# Mutating a minibinder against a CheX-like protein

The target was a chemotaxis phosphatase CheX-like domain-containing protein from Gammaproteobacteria, or possibly one domain of it. The binder was a helical miniprotein of 63 residues.

Target sequence: MLPIAPDQNAVALFADALFELAESIWHALLEMDVQRSDDPVADLSEDGILTGCVHLTGDWRGSVSLICPKRLARQTAAAMFKTTPAAITETEMQDAIGELTHMLGGNLKSLLPTPCHLSPPAVVEGYTILTKGRIVEQILLRCENQPLHIILFEFEREESS

Starting binder: MEKKKVITKEEFRKYKKLIKEEFKKTGMPPKELLQKFYEKLKKKFTPTSLLRLFVVVAVTVFN

In silico complex, binder last:
């Protein structure tokens, strides 16, 4: 009757797959749930966030970035290291965000059919590490009622001429 | 000189279906199967198109 089958947008399917990957990692590693968010995150101010980033090089060149408010990063570190949030140090928050970002990158790497190199994670305060490349995908999440972003960038190929 | 193209919605669905069918038919290890399709497709499609396809297949077909 309405015979036009909805065709899935390739971009929407990819975002769904990335969400499932993240959900699996958070659940398996931290026993924490993540949900998709529809809202732009207006309160991810530069003062209160950590950004983790890993690079992939090889046939696909790009990065995976995880943007996390410090309050959530503290809760995340506490879950990861099996202690209370009050006991978590700044270094431990950074270590936790780095580990999650590296897990995201590693899982992405493992799904690719060709060898590629995964960099160590870099973790910084604020957004400054996010200025390179073109966004391939970003997903807006919530965890513990707090915003959480994952962004994939591709790096432009050098002009070969 | 051939330029690689961005995969269309129709091509994405086609190759996702083909990879799924080959996986069911042969039981080939996932990495080996993706490698086989990568060798066929790398001349046609951009690396980012293939990233999207293979990640979607890995999450939705192999699991």
């Amino acid at each position: 009757m309405l015979p036009i089958a909805p065709d899935q947008n390739a971009v929407a399917l990819f975002a769904d797959a990335l969400f499932e990957l993240a959900e699996s990692i958070w659940h398996a590693l931290l026993e924490m749930d993540v949900q998709r968010s529809d809202d732009p995150v207006a309160d991810l101010s530069e003062d209160g966030i950590l950004t983790g980033c890993v690079h992939l090089t090889g046939d696909w060149r790009g990065s995976v970035s995880l943007i996390c408010p410090k309050r959530l990063a503290r809760q995340t570190a506490a879950a990861m290291f099996k202690t209370t949030p009050a006991a978590i140090t700044e270094t431990e928050m950074q270590d936790a965000i780095g580990e999650l970002t590296h897990m995201l990158g590693g899982n992405l790497k493992s799904l690719l059919p060709t060898p590629c190199h995964l960099s160590p994670p870099a973790v910084v305060e604020g957004y400054t590490i996010l200025t390179k490349g073109r966004i391939v995908e970003q997903i807006l999440l919530r965890c513990e009622n707090q915003p959480l972003h994952i962004i994939l960038f591709e790096f432009e190929r050098e002009e070969s001429s | 000189m051939e330029k690689k193209k961005v995969i269309t919605k129709e091509e994405f669905r086609k190759y996702k279906k083909l990879i799924k069918e080959e996986f069911k038919k042969t039981g080939m290890p996932p990495k080996e199967l993706l490698q086989k399709f990568y060798e066929k497709l790398k001349k046609k499609f951009t690396p980012t198109s293939l990233l999207r396809l293979f990640v979607v297949v890995a999450v939705t077909v192999f699991n």

The target's site had a hydrophobic center formed by F14, W60, L108, L111, L112 and L152. Around it lay a helix face (A10, L13, A17, E20), strand residues V136 and E154, and loop residues N9, D59, P113 and T114. The binder's third helix covered the center, its second met the loop around target P113, and its first reached target N9, A10 and L13.

All structures and outcomes here were predicted by computation, and binding was never measured. Each round mutated the best design so far, called the parent.

## Round 1: K24E

Binder K24, in the first helix, had no stable contact with the target. The calculation was indifferent to K24E, and the parent was kept. The glutamate found no partner either, which probably explains why reversing the charge mattered so little. Elsewhere, binder L34 lost contact with target P113 at no evident cost.

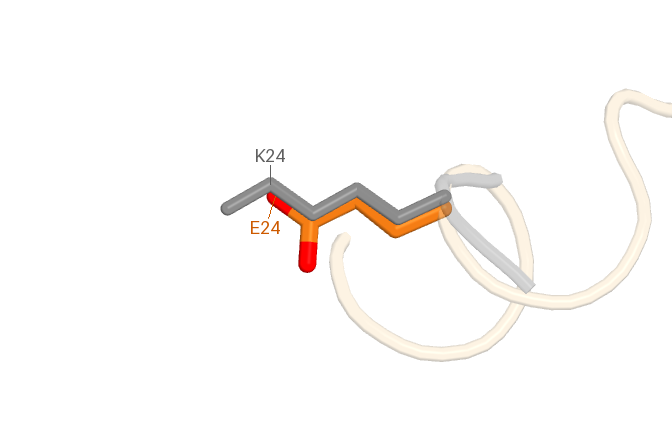
K24E, with the old side chain in gray and the new in orange; target residues, blue in close-ups, are too distant to appear here. Each close-up shows one of several predicted models, with close polar atoms joined by dashes; a bond that most other predictions lack is treated as absent in the text.

## Round 2: E10L+Q35W+Y38K+V56A

Binder E10 grazed target D7, and binder Q35 rested on target P113. Binder Y38 hydrogen-bonded to target D59 and lay against P113 and T114, while binder V56 covered target L13 and F14. The set was strongly disfavored by the calculation and discarded. The binder could no longer be placed reliably. Losing the tyrosine ring or trimming the valine may have contributed, but neither was tested alone.

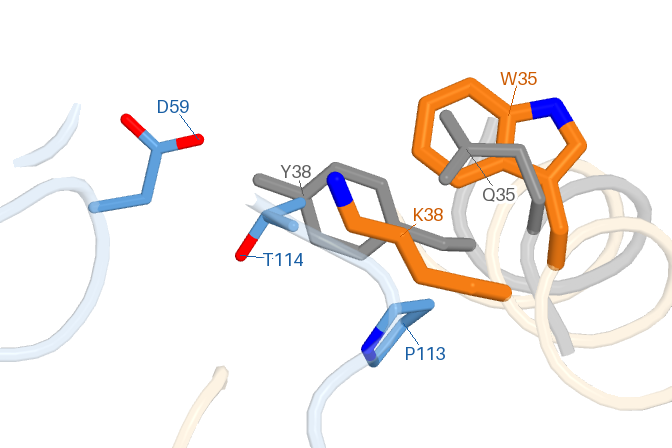
Y38K and Q35W beside target D59, P113 and T114.

## Round 3: R13Q+K31Q+P47G+A58V

Binder R13 brushed target D7, and binder K31 hydrogen-bonded to the backbone of target L112 while touching P113. In the third helix, binder P47 and A58 met target W60 and L111, respectively. These mutations were expected to hurt badly, so the parent stayed. No dependable complex emerged. Glycine might have loosened the start of the helix, or valine crowded target L111, but the effects could not be separated.

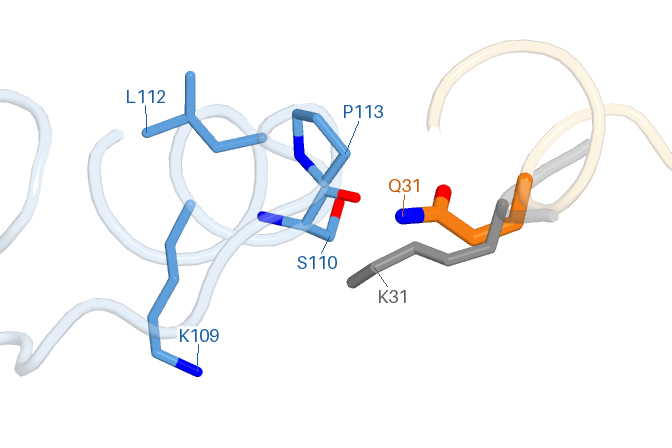
K31Q near target K109, S110, L112 and P113.

## Round 4: L51F

Binder L51 pointed from the third helix into the pocket formed by target F14, W60, L108 and L112. The mutant was expected to be a stronger binder and became the parent. Phenylalanine kept those contacts and also reached target L152, while binder R52 gained packing against target V136. The pocket apparently had spare depth that an aromatic ring could fill.

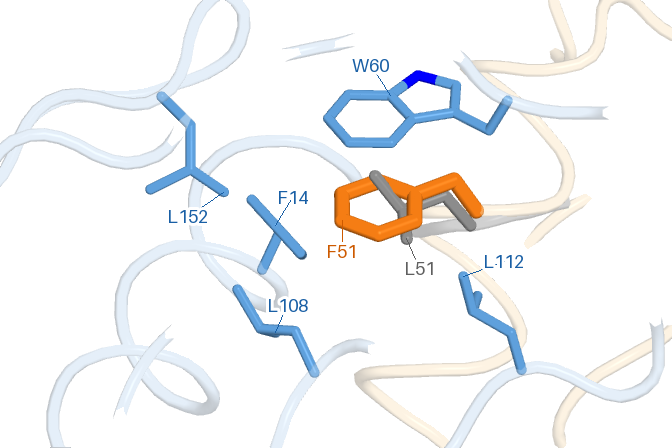
L51F among target F14, W60, L108, L112 and L152.

## Round 5: L34I+T48A+F54A+V55T

Binder L34 and F54 both leaned on target P113. Binder T48 hydrogen-bonded to target W60 and E154 and touched V136, and binder V55 sat against target F14 and L108. The calculation heavily disfavored the combination, which was dropped. The binding geometry became uncertain, plausibly because the set removed a hydrogen-bonding hydroxyl and an aromatic ring while putting a polar group into the hydrophobic center.

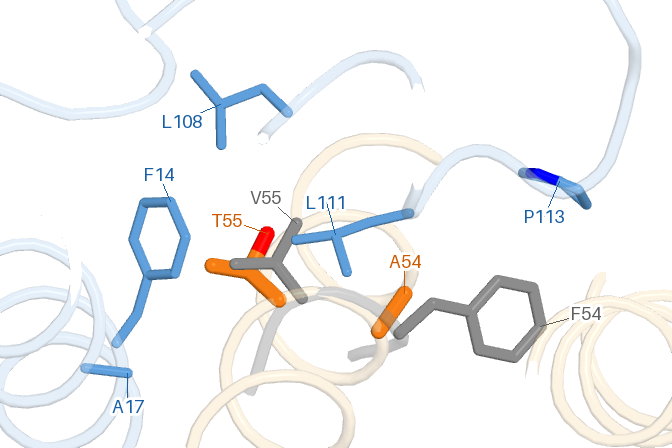
V55T and F54A with target F14, A17, L108, L111 and P113.

## Round 6: Q35G

In the parent, second-helix Q35 only skimmed target P113. Q35G was expected to neither help nor hurt, and was not adopted. Glycine kept a similarly faint contact, suggesting that the glutamine side chain had contributed little.

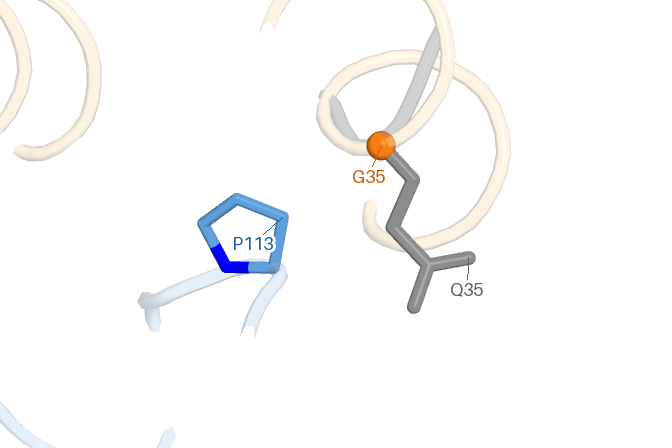
Q35G next to target P113.

## Round 7: R52A

Binder R52, in the third helix, lay along target F14 and V136 and hydrogen-bonded to the V136 backbone. The mutant was expected to be a much weaker binder, so arginine stayed. Alanine still touched target F14 but lost both interactions with V136, presumably because it was too short to reach the strand.

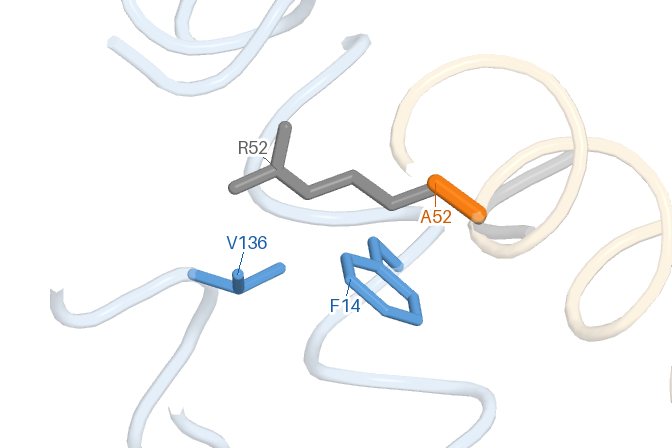
R52A with target F14 and V136.

## Round 8: L34Y+Y38H+F51W+R52F

Binder L34 and Y38 lay on the target's P113 loop, with the tyrosine bonded to target D59. Binder F51 filled the central pocket, and binder R52 spanned target F14 and V136. The set was strongly disfavored by the calculation and left behind. There was no trustworthy arrangement to inspect. Tryptophan may have overfilled the pocket, and a phenylalanine side chain could not replace arginine's hydrogen bond, but no single cause was isolated.

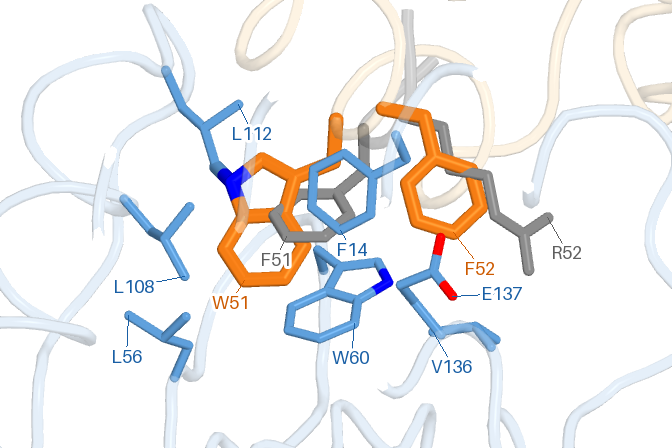
F51W and R52F amid target residues including F14, W60, L108, L112 and V136.

## Round 9: R52Y

Tyrosine next replaced binder R52, the residue that covered target F14 and bonded to the backbone of target V136. This was expected to hurt greatly, and the parent was retained. The model could not settle on a placement. Although tyrosine can donate a hydrogen bond, its rigid ring probably could not follow arginine's path to the strand.

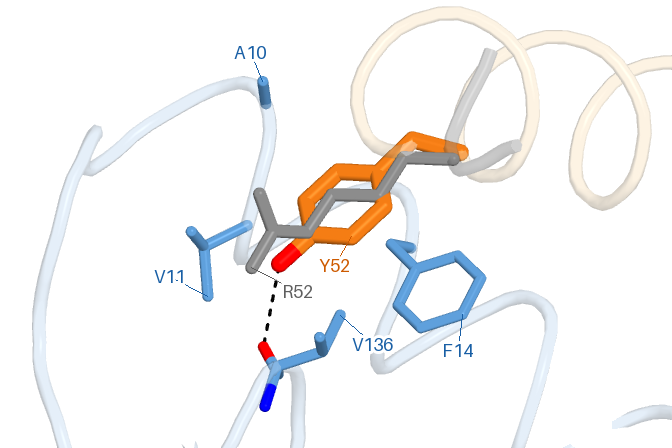
R52Y near target A10, V11, F14 and V136.

## Round 10: Y38R+P47V+F54N+V55F

Binder Y38 engaged target D59, P113 and T114, and binder P47 met target W60. Binder F54 rested on target P113, and binder V55 on target F14 and L108. The result was expected to be a far weaker binder and was set aside. Its position on the target was unresolved. Lost aromatic packing at the loop and excess bulk at binder position 55 were both plausible causes.

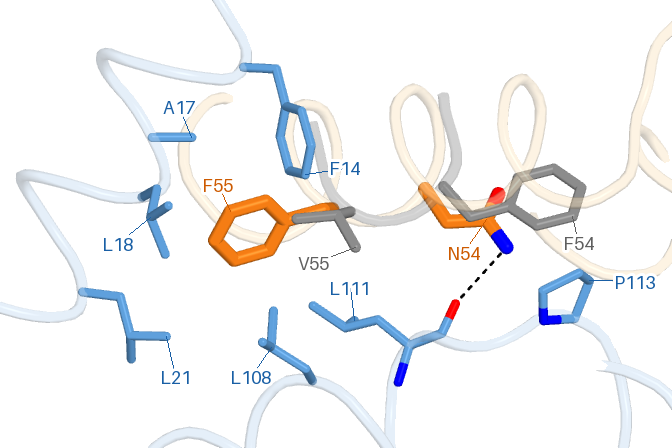
V55F and F54N with target residues including F14, L108, L111 and P113.

## Round 11: F12W

Binder F12, in the first helix, nestled against target A10 and L13. The calculation sharply disfavored tryptophan, and phenylalanine remained. No reliable contacts could be read, but the larger ring may not have fitted against the target helix. Extra bulk had suited binder position 51 in round 4, yet that lesson did not transfer.

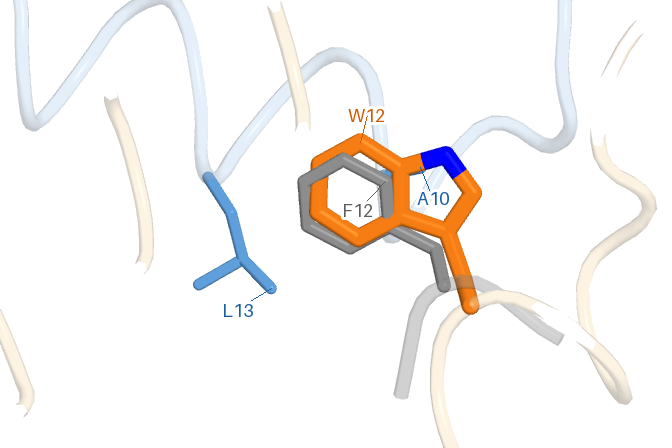
F12W beside target A10 and L13.

## Round 12: V55L

Binder V55 contacted target F14 and L108 from one helical turn beyond binder F51. V55L was expected to hurt severely and was not kept. The predicted complex became unreliable. Leucine is also hydrophobic, so shape was the likelier problem: a longer side chain in a snug space could push the helix off the target.

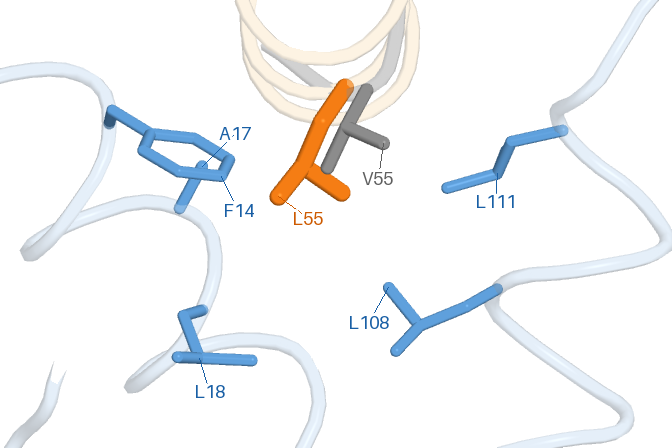
V55L among target F14, A17, L18, L108 and L111.

## Round 13: V56T

The neighboring binder residue, V56, lay on target L13 and F14. Threonine was favored by the calculation and joined L51F in the parent. It kept contact with target L13 and touched A17 in place of F14. Threonine has nearly valine's shape, and its hydroxyl may suit a partly exposed position, though the contacts did not clearly explain the gain.

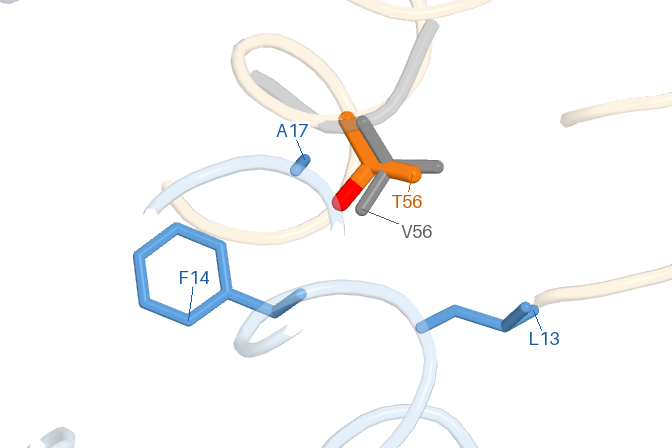
V56T facing target L13, F14 and A17.

## Round 14: R52K

Binder R52 still bridged target F14 and V136, bonding to the latter's backbone. The lysine mutant was expected to bind about equally well, so the parent kept arginine. Lysine reproduced both the packing and the hydrogen bond, although binder K9 lost a contact with target D7. Together with the alanine and tyrosine results, this suggested a need for a long, flexible, positively charged hydrogen-bond donor.

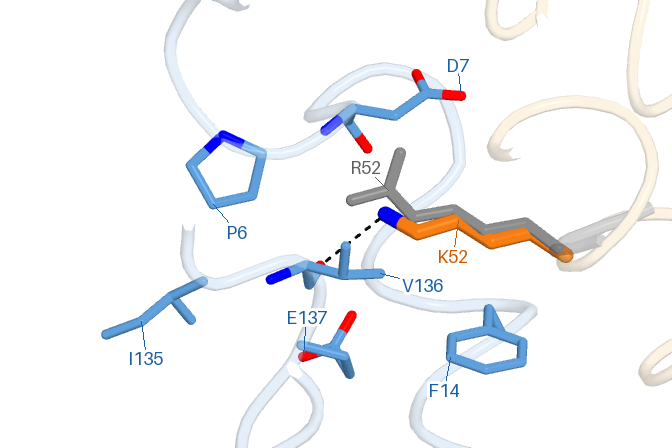
R52K with target residues including D7, F14, V136 and E137.

## Round 15: K17Q

Binder K17, in the first helix, had no lasting partner on the target. The calculation treated K17Q as neutral, and the parent was unchanged. Glutamine made no persistent contact either, so the charge here was probably dispensable.

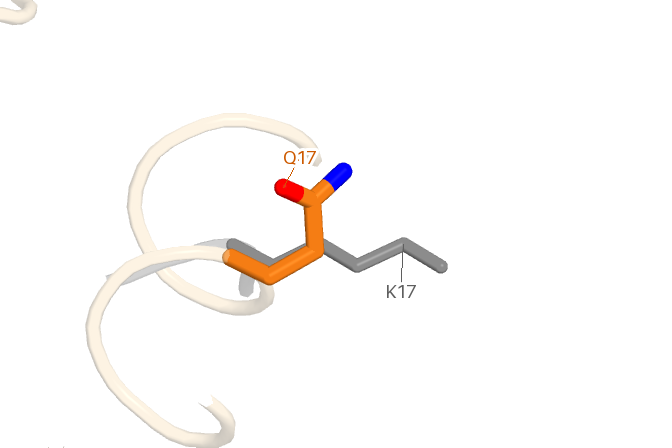
K17Q, with no target residue near enough to draw.

## Round 16: R13L+K16M+K17Q+Y38H

The parent's R13, K16 and K17 had no regular contact with the target, while its Y38 hydrogen-bonded to target D59 and rested on T114. The set was expected to help and was carried forward whole. Histidine preserved both of tyrosine's interactions. Binder L13 and M16 each lightly touched target L13, and binder Q17 stayed clear.

A little more hydrophobic cover, or less charge repulsion within the first helix, might explain the gain, but no single mutation could be credited. The result also suggested that Y38H had not been the main problem in round 8.

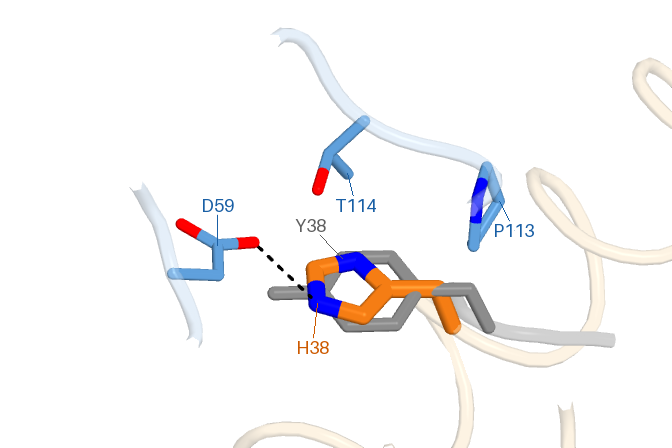
Y38H beside target D59, P113 and T114.

## The final design

The best design carried R13L+K16M+K17Q+Y38H+L51F+V56T. It was expected to be a much stronger binder than the starting design, and its interface was predicted with confidence.

Final binder: MEKKKVITKEEFLKYMQLIKEEFKKTGMPPKELLQKFHEKLKKKFTPTSLFRLFVTVAVTVFN

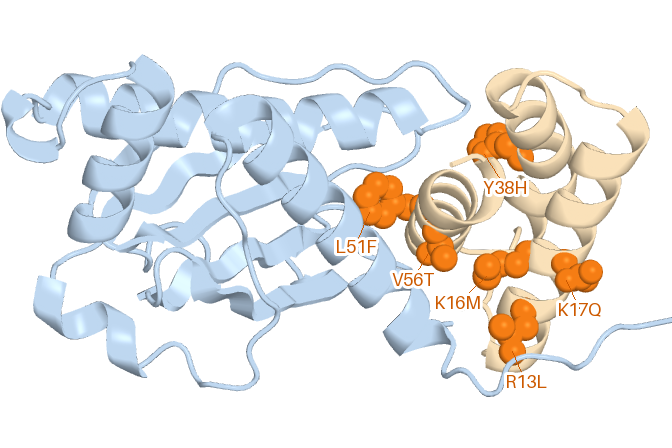
The final complex, with the target in pale blue, the binder in pale orange and the mutated side chains as orange spheres.

## What this target wants from a binder

The predictions favor an interface built on the binder's third helix. Phenylalanine at 51 fills the hydrophobic pocket as far as target L152, arginine or lysine at 52 reaches the backbone of target V136, and valine at 55 fits against target F14 and L108. Threonine is preferred to valine at 56. Binder T48, bonded to target W60 and E154, and the nonpolar binder residues P47, F54, A58 and V59 complete this face, although none was tested alone.

On the flanks, the predictions favor phenylalanine at binder position 12 and accept histidine or tyrosine at 38 as a partner for target D59. Binder positions 17, 24 and 35 appear tolerant. The calculations argue against a short or aromatic residue at 52, tryptophan at 12 and leucine at 55. They favor added bulk where the target has room for it, with the surrounding hydrogen bonds preserved.